User: The target is an acyl carrier protein from Actinomycetes.

Target sequence: MSADRPDSGVDLIADILADLLDLESEQVTADTPLTAIDGWDSVNALRVLVYLERSSGASVDYERFTAATTVADLAALVAPVPANEGPVR

Starting nanobody, numbered sequentially along the chain: EVQLVESGGGVVQPGGSLRLSCAASGFTLDDRRNYWYRQAAGIERELIASIKALGSTSYVDSVKGRFTISRDNSENTMYLQMNSLRAEDTGLYYCARREINIFLGGRREIYWGQGTLVTVSS

The predicted pose of the binder on its target:
Amino acid sequence: MSADRPDSGVDLIADILADLLDLESEQVTADTPLTAIDGWDSVNALRVLVYLERSSGASVDYERFTAATTVADLAALVAPVPANEGPVR
Amino acid sequence: EVQLVESGGGVVQPGGSLRLSCAASGFTLDDRRNYWYRQAAGIERELIASIKALGSTSYVDSVKGRFTISRDNSENTMYLQMNSLRAEDTGLYYCARREINIFLGGRREIYWGQGTLVTVSS
């Protein structure tokens, strides 16, 4: 398992996707198209959205979510290191 | 709050079977991946099985074909069916979940139950 670290939102999204869908975190990069992910469809995208909102403690902008095409786009929807964010703040 | 409560452990002879339960509260088990771990005396906890939100399962080689993880979403309960038990399966069995707390700086937190003891002895 990866150690805790203040890192890019991409690694966090990868772990979330690996919890929900049939993939492993190591298969994911920032450039990974969401449609290339096995199991990415409208129903499972909603499960990802709900997970993101619960994990961040905040609403996620739905229009930005539906416009997302890559893992990096999902990472941009949530603060990678919020105000209680990691060791710097 | 997140809570996991294991039950179903006991004493069983080699070759026997047990079914462990993990009752969850504070979350729904199908919202992400959840795990079974075990710990024998003197060693670190060992991952043995997991079940993903969509139902995909994974097992370590030492339990493949003998253990089956499953989930009943209407009861919010995860199970571990253990068959063909061996002495080396003796240990404290935990259910666990990993949560990713983006708001807390991306911390990955593991929530554990208290464990249920399985003893395989002749």

All structures and binding outcomes here are computed rather than measured.

Is the first step, A53I+I102A, a gain, a loss or neutral for binding?

Advisor: A predicted gain, and it becomes the reference. The starting nanobody has no reliable placement on the target. Now I53 in CDR2 forms a backbone hydrogen bond with target D19 and rests against D19, L20 and Y51. In CDR3, A102 bonds backbone to backbone with target S55 and contacts S56. Neither substitution can be credited alone.

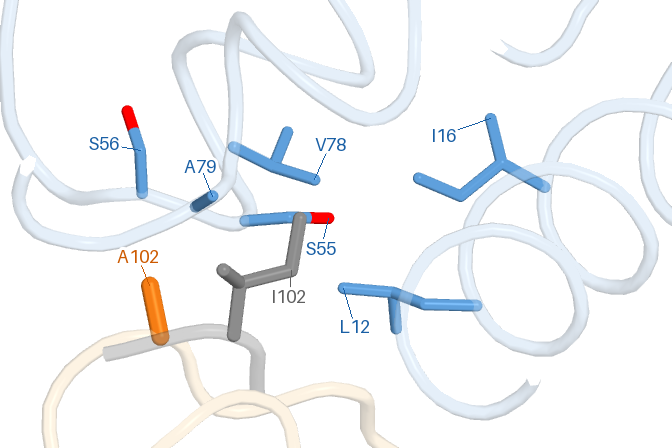
I102A, old side chain gray and new orange, with target L12, S55 and S56 in blue. Only one of the repeated predictions is pictured each time, with dashes for its possible hydrogen bonds; the description keeps to bonds found in a majority of the models.

User: Does I100L bind worse than the reference?

Advisor: Yes, it is predicted to be far worse. Binder I100 lies against target L12, Y51 and S55, whereas leucine yields no convincing complex. Both are hydrophobic, so branching may matter in this version of CDR3.

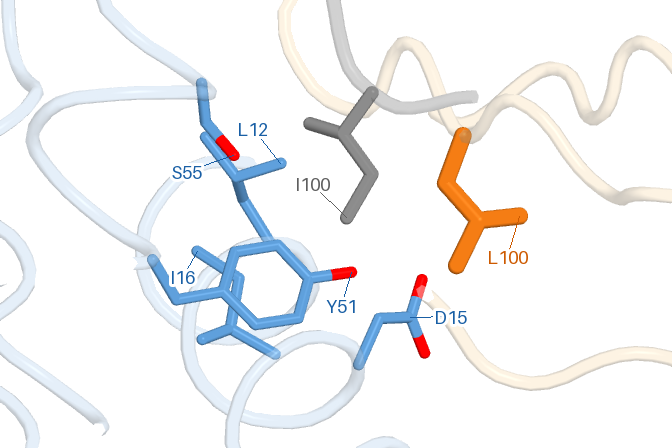
I100L laid onto the earlier design's pose, near target L12, Y51 and S55.

User: Should L54D+G106F keep, gain or lose binding?

Advisor: It is expected to lose heavily. Binder L54 contacts target L20 and R47, and binder G106 grazes target L12, but the variant cannot be placed reliably. Aspartate may sacrifice nonpolar contact, or phenylalanine may fit poorly.

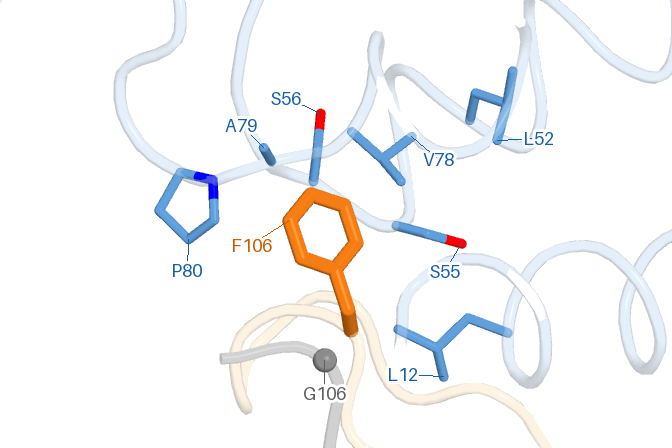
G106F with target L12, S55 and S56.

User: How would you label S56K+A102S: gain, loss or neutral?

Advisor: A large predicted loss, with no dependable binding mode. Binder S56 only brushes target D22, while binder A102 sits against target S55 and S56. Lysine's possible attraction to target D22 does not rescue the pair, and the culprit is unclear.

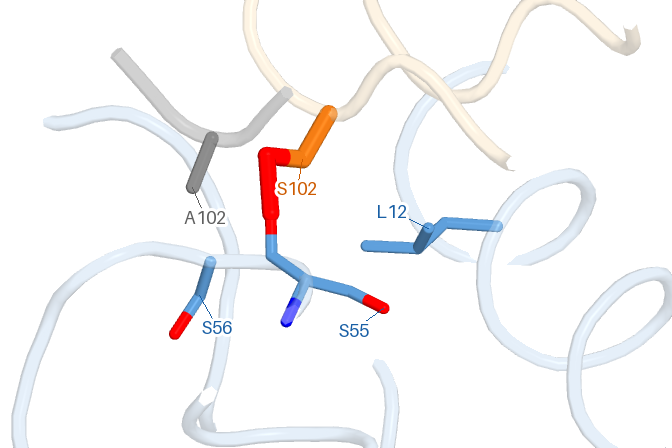
A102S with target L12, S55 and S56.

User: Is F103V+G106Y worse than the reference?

Advisor: No, it is predicted to be better, and both substitutions carry forward. Where glycine offered little, Y106 lies along target S8, D11 and L12 and hydrogen-bonds to D15, plausibly suiting a helix with both nonpolar and acidic groups. V103 gains a backbone bond to target S55, where F103 had no lasting contact. Binder A102 takes over from I100 against target L12, I100 reaches target D15, and binder R108 loses its bond to target D11.

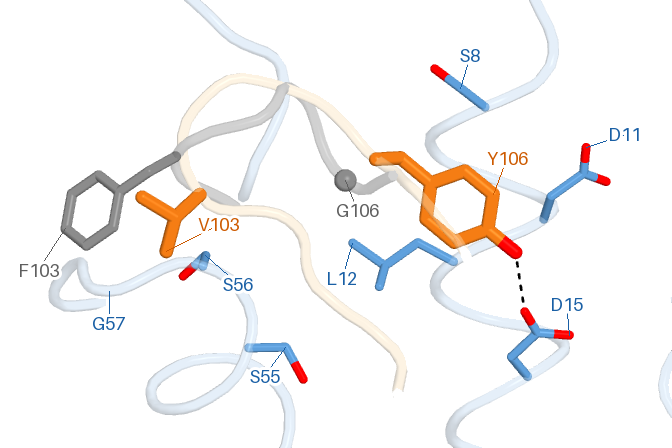
F103V+G106Y with target S8, D11, L12, D15 and S55.

User: Is Y35W+I100E expected to keep, gain or lose binding?

Advisor: A severe loss is expected, and no credible complex forms. Binder Y35 skims target D19, and binder I100 contacts target D15 and Y51. Glutamate beside acidic D15 could be repelled, though the bulkier tryptophan may contribute.

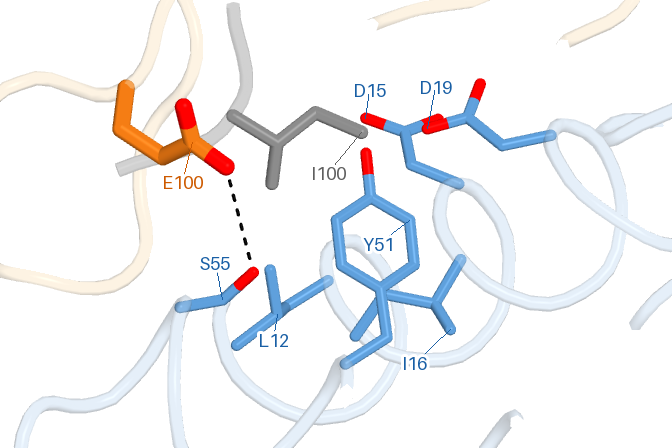
I100E with target D15, D19 and Y51.

User: Gain, loss or neutral for D31S+L54G?

Advisor: A large computed loss, leaving the placement uncertain. Binder D31 hardly reaches target Y51, while binder L54 leans on target R47. Glycine would remove that support and may loosen CDR2, but its effect is not isolated.

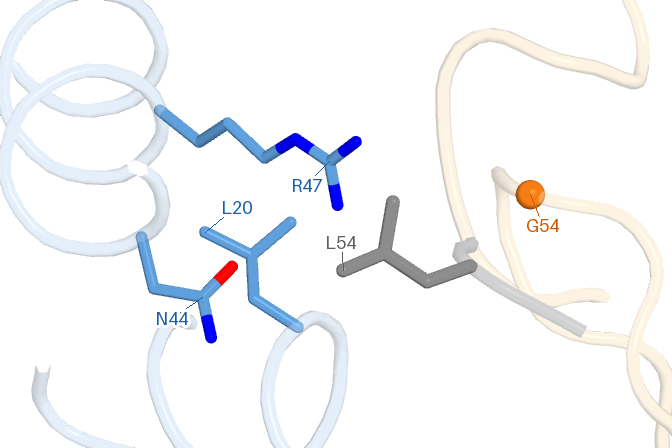
L54G with target L20, N44 and R47.

User: Does K52N bind worse than the reference?

Advisor: Yes, far worse in the prediction, with no settled binding mode. Binder K52 hydrogen-bonds to the backbone of target A18, L21 and L23 and lies against A18 and D19. Lysine's long, positive side chain suits the carbonyls exposed where a helix ends. Neutral asparagine is probably too short to replace it.

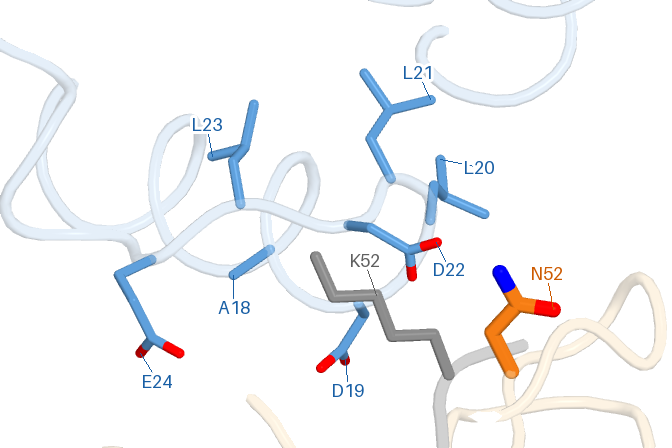
K52N with target A18, D19, L21 and L23.

User: Would Y106H keep, gain or lose binding?

Advisor: It is predicted to lose a great deal, and cannot be positioned with confidence. Binder Y106 spans target S8, D11 and L12 while bonding to D15. Histidine's smaller ring may be unable to do both jobs.

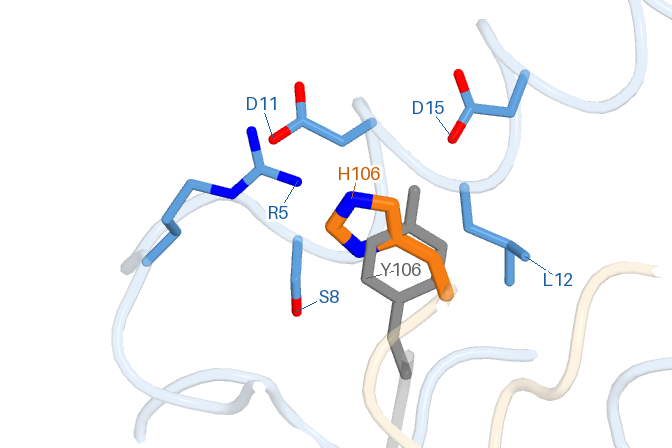
Y106H with target S8, D11, L12 and D15.

User: Is R33G a gain, a loss or neutral?

Advisor: A predicted loss. R33 in CDR1 rests on target D19 and forms a salt bridge with E24, whereas glycine only grazes D19. Binder K52 also loses its bond to target L21. A new hydrogen bond from binder Y35 to target D19 apparently cannot compensate.

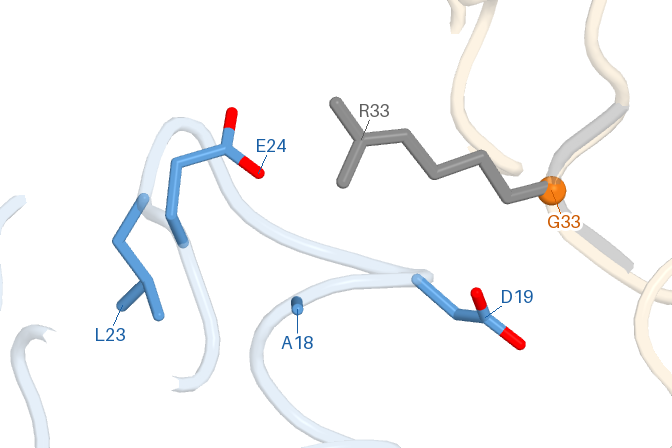
R33G with target D19 and E24.

User: Is I100L worse when made on the present reference?

Advisor: No, this time it is predicted to be better, and it becomes the reference. L100 retains isoleucine's contacts with target D15 and Y51, adds L12 and I16, and makes a backbone hydrogen bond to S55. Binder R32 loses its bond to target Y51, and binder A102 leaves target L12. Only F103V+G106Y separates this step from the earlier attempt, so that pair may reshape CDR3 to accommodate leucine.

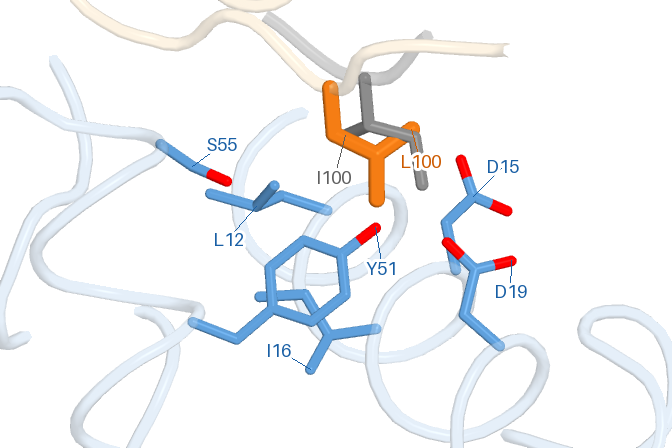
I100L with target L12, D15, I16, Y51 and S55.

User: Should N34M+N101I keep, gain or lose binding?

Advisor: It is expected to gain, and both substitutions join the reference. Before and after, binder position 34 has no lasting target contact and position 101 only brushes target S55. Binder A102 and V103 settle against target S55 and S56 respectively, while binder R32 leaves target Y51 and binder L100 leaves target L12. These shifts do not clearly explain the gain.

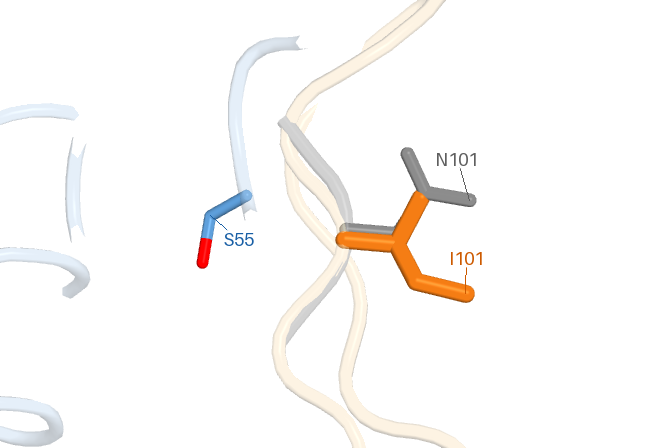
N101I with target S55.

User: Which label fits Y106F+R108Y: gain, loss or neutral?

Advisor: A large predicted loss, without a trustworthy complex. Binder Y106 hydrogen-bonds to target D15, and binder R108 forms a salt bridge with it. Removing both the hydroxyl and the charge probably deprives that aspartate of its partners.

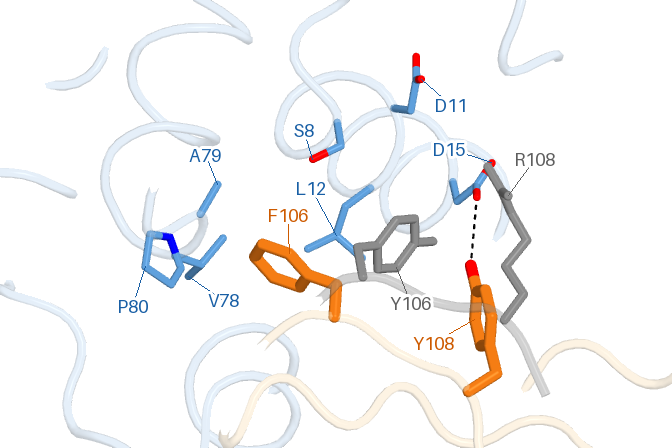
Y106F+R108Y with target D11, L12 and D15.

User: Is L54Q+A102T worse than the reference?

Advisor: Yes, it is computed to be far worse, with no reliable placement. Binder L54 contacts target L20 and R47, and binder A102 hugs target S55 through a backbone bond. Glutamine may be too polar, or threonine too bulky.

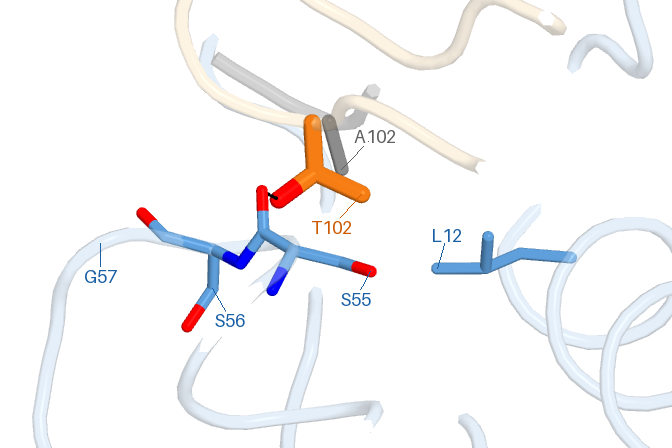
A102T with target L12, S55 and S56.

User: Is S58K likely to keep, gain or lose binding?

Advisor: It is predicted to keep about the same binding, so the reference stays. Binder S58 has no lasting contact, while K58 forms salt bridges with target D22 and E24, and binder L100 regains target L12. The cost of shedding water may offset the new charge pairing.

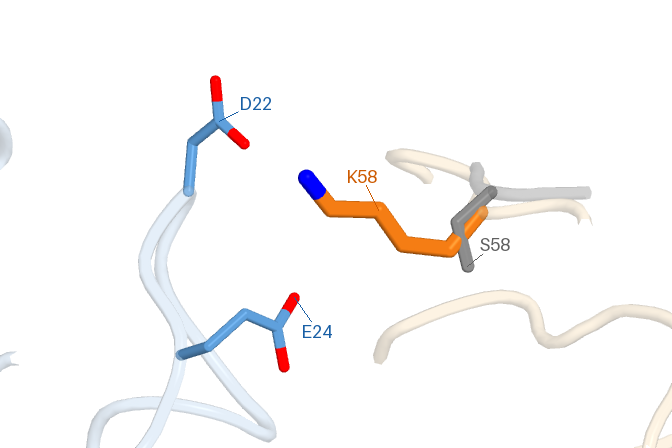
S58K with target D22 and E24.

User: Gain, loss or neutral for I53H+R108K?

Advisor: A large modelled loss. Binder H53 keeps the backbone bond to target D19 and contact with L20, but loses isoleucine's close fit against D19 and Y51. Binder K108 preserves the salt bridge to target D15. That points toward position 53, though lysine is not cleared.

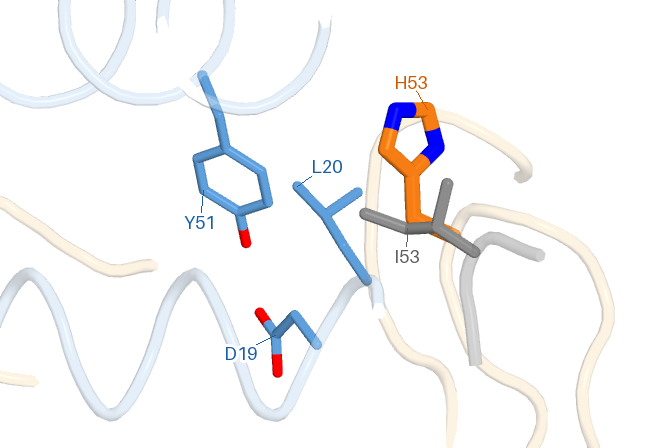
I53H with target D19, L20 and Y51.

User: Does L100M+R108N bind worse than the reference?

Advisor: Yes, it is predicted to be far worse, and no convincing complex emerges. Binder L100 nestles against target D15, I16 and Y51, and binder R108 pairs with target D15. Asparagine cannot form that salt bridge, and flexible methionine may fit less snugly.

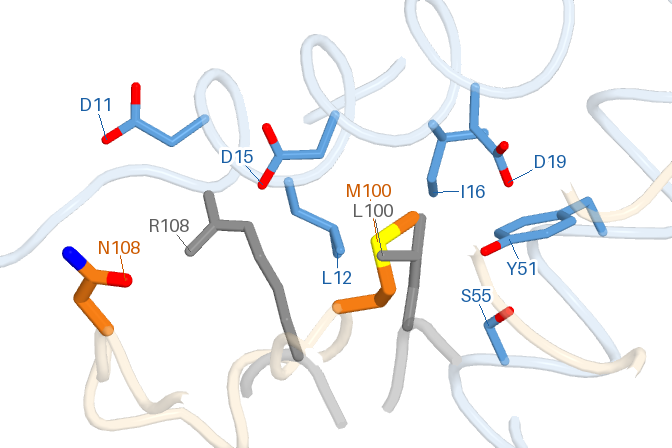
L100M+R108N with target D15, I16 and Y51.

User: Which design is best overall, and what does this target want?

Advisor: The best carries N34M+A53I+I100L+N101I+I102A+F103V+G106Y. It is predicted to bind far better than the start, with a confidently modelled interface.

Its sequence: EVQLVESGGGVVQPGGSLRLSCAASGFTLDDRRMYWYRQAAGIERELIASIKILGSTSYVDSVKGRFTISRDNSENTMYLQMNSLRAEDTGLYYCARRELIAVLGYRREIYWGQGTLVTVSS

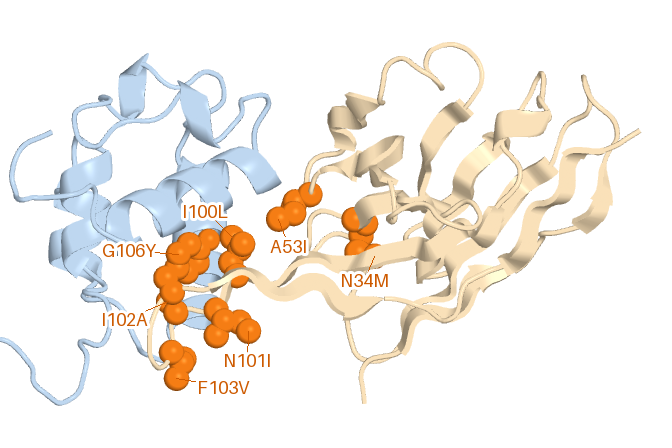
The final complex, target pale blue and binder pale orange, with side chains that differ from the start as orange spheres.

The predictions favor positive binder side chains facing the target's acids: R33 and K52 at E24, R98 at D19, and R108 at D15. Binder K52 also grips the target backbone around A18 to L23.

They favor aliphatic residues at binder positions 53, 54 and 100, covering target I16, L20, R47 and Y51, with leucine preferred at 100 only after the neighboring CDR3 substitutions. Small binder A102 and nonpolar V103 lie against target S55 and S56, while binder Y106 offers a ring to target L12 and a hydroxyl to D15.

They argue against shortening binder R33 or K52, or replacing Y106 with histidine. Less certainly, because those substitutions come in pairs, they disfavor polar residues at binder positions 53, 54 and 102, glycine at 54, an acid at 100, and replacing R108. Extra positive charge at 58 brings no clear predicted benefit.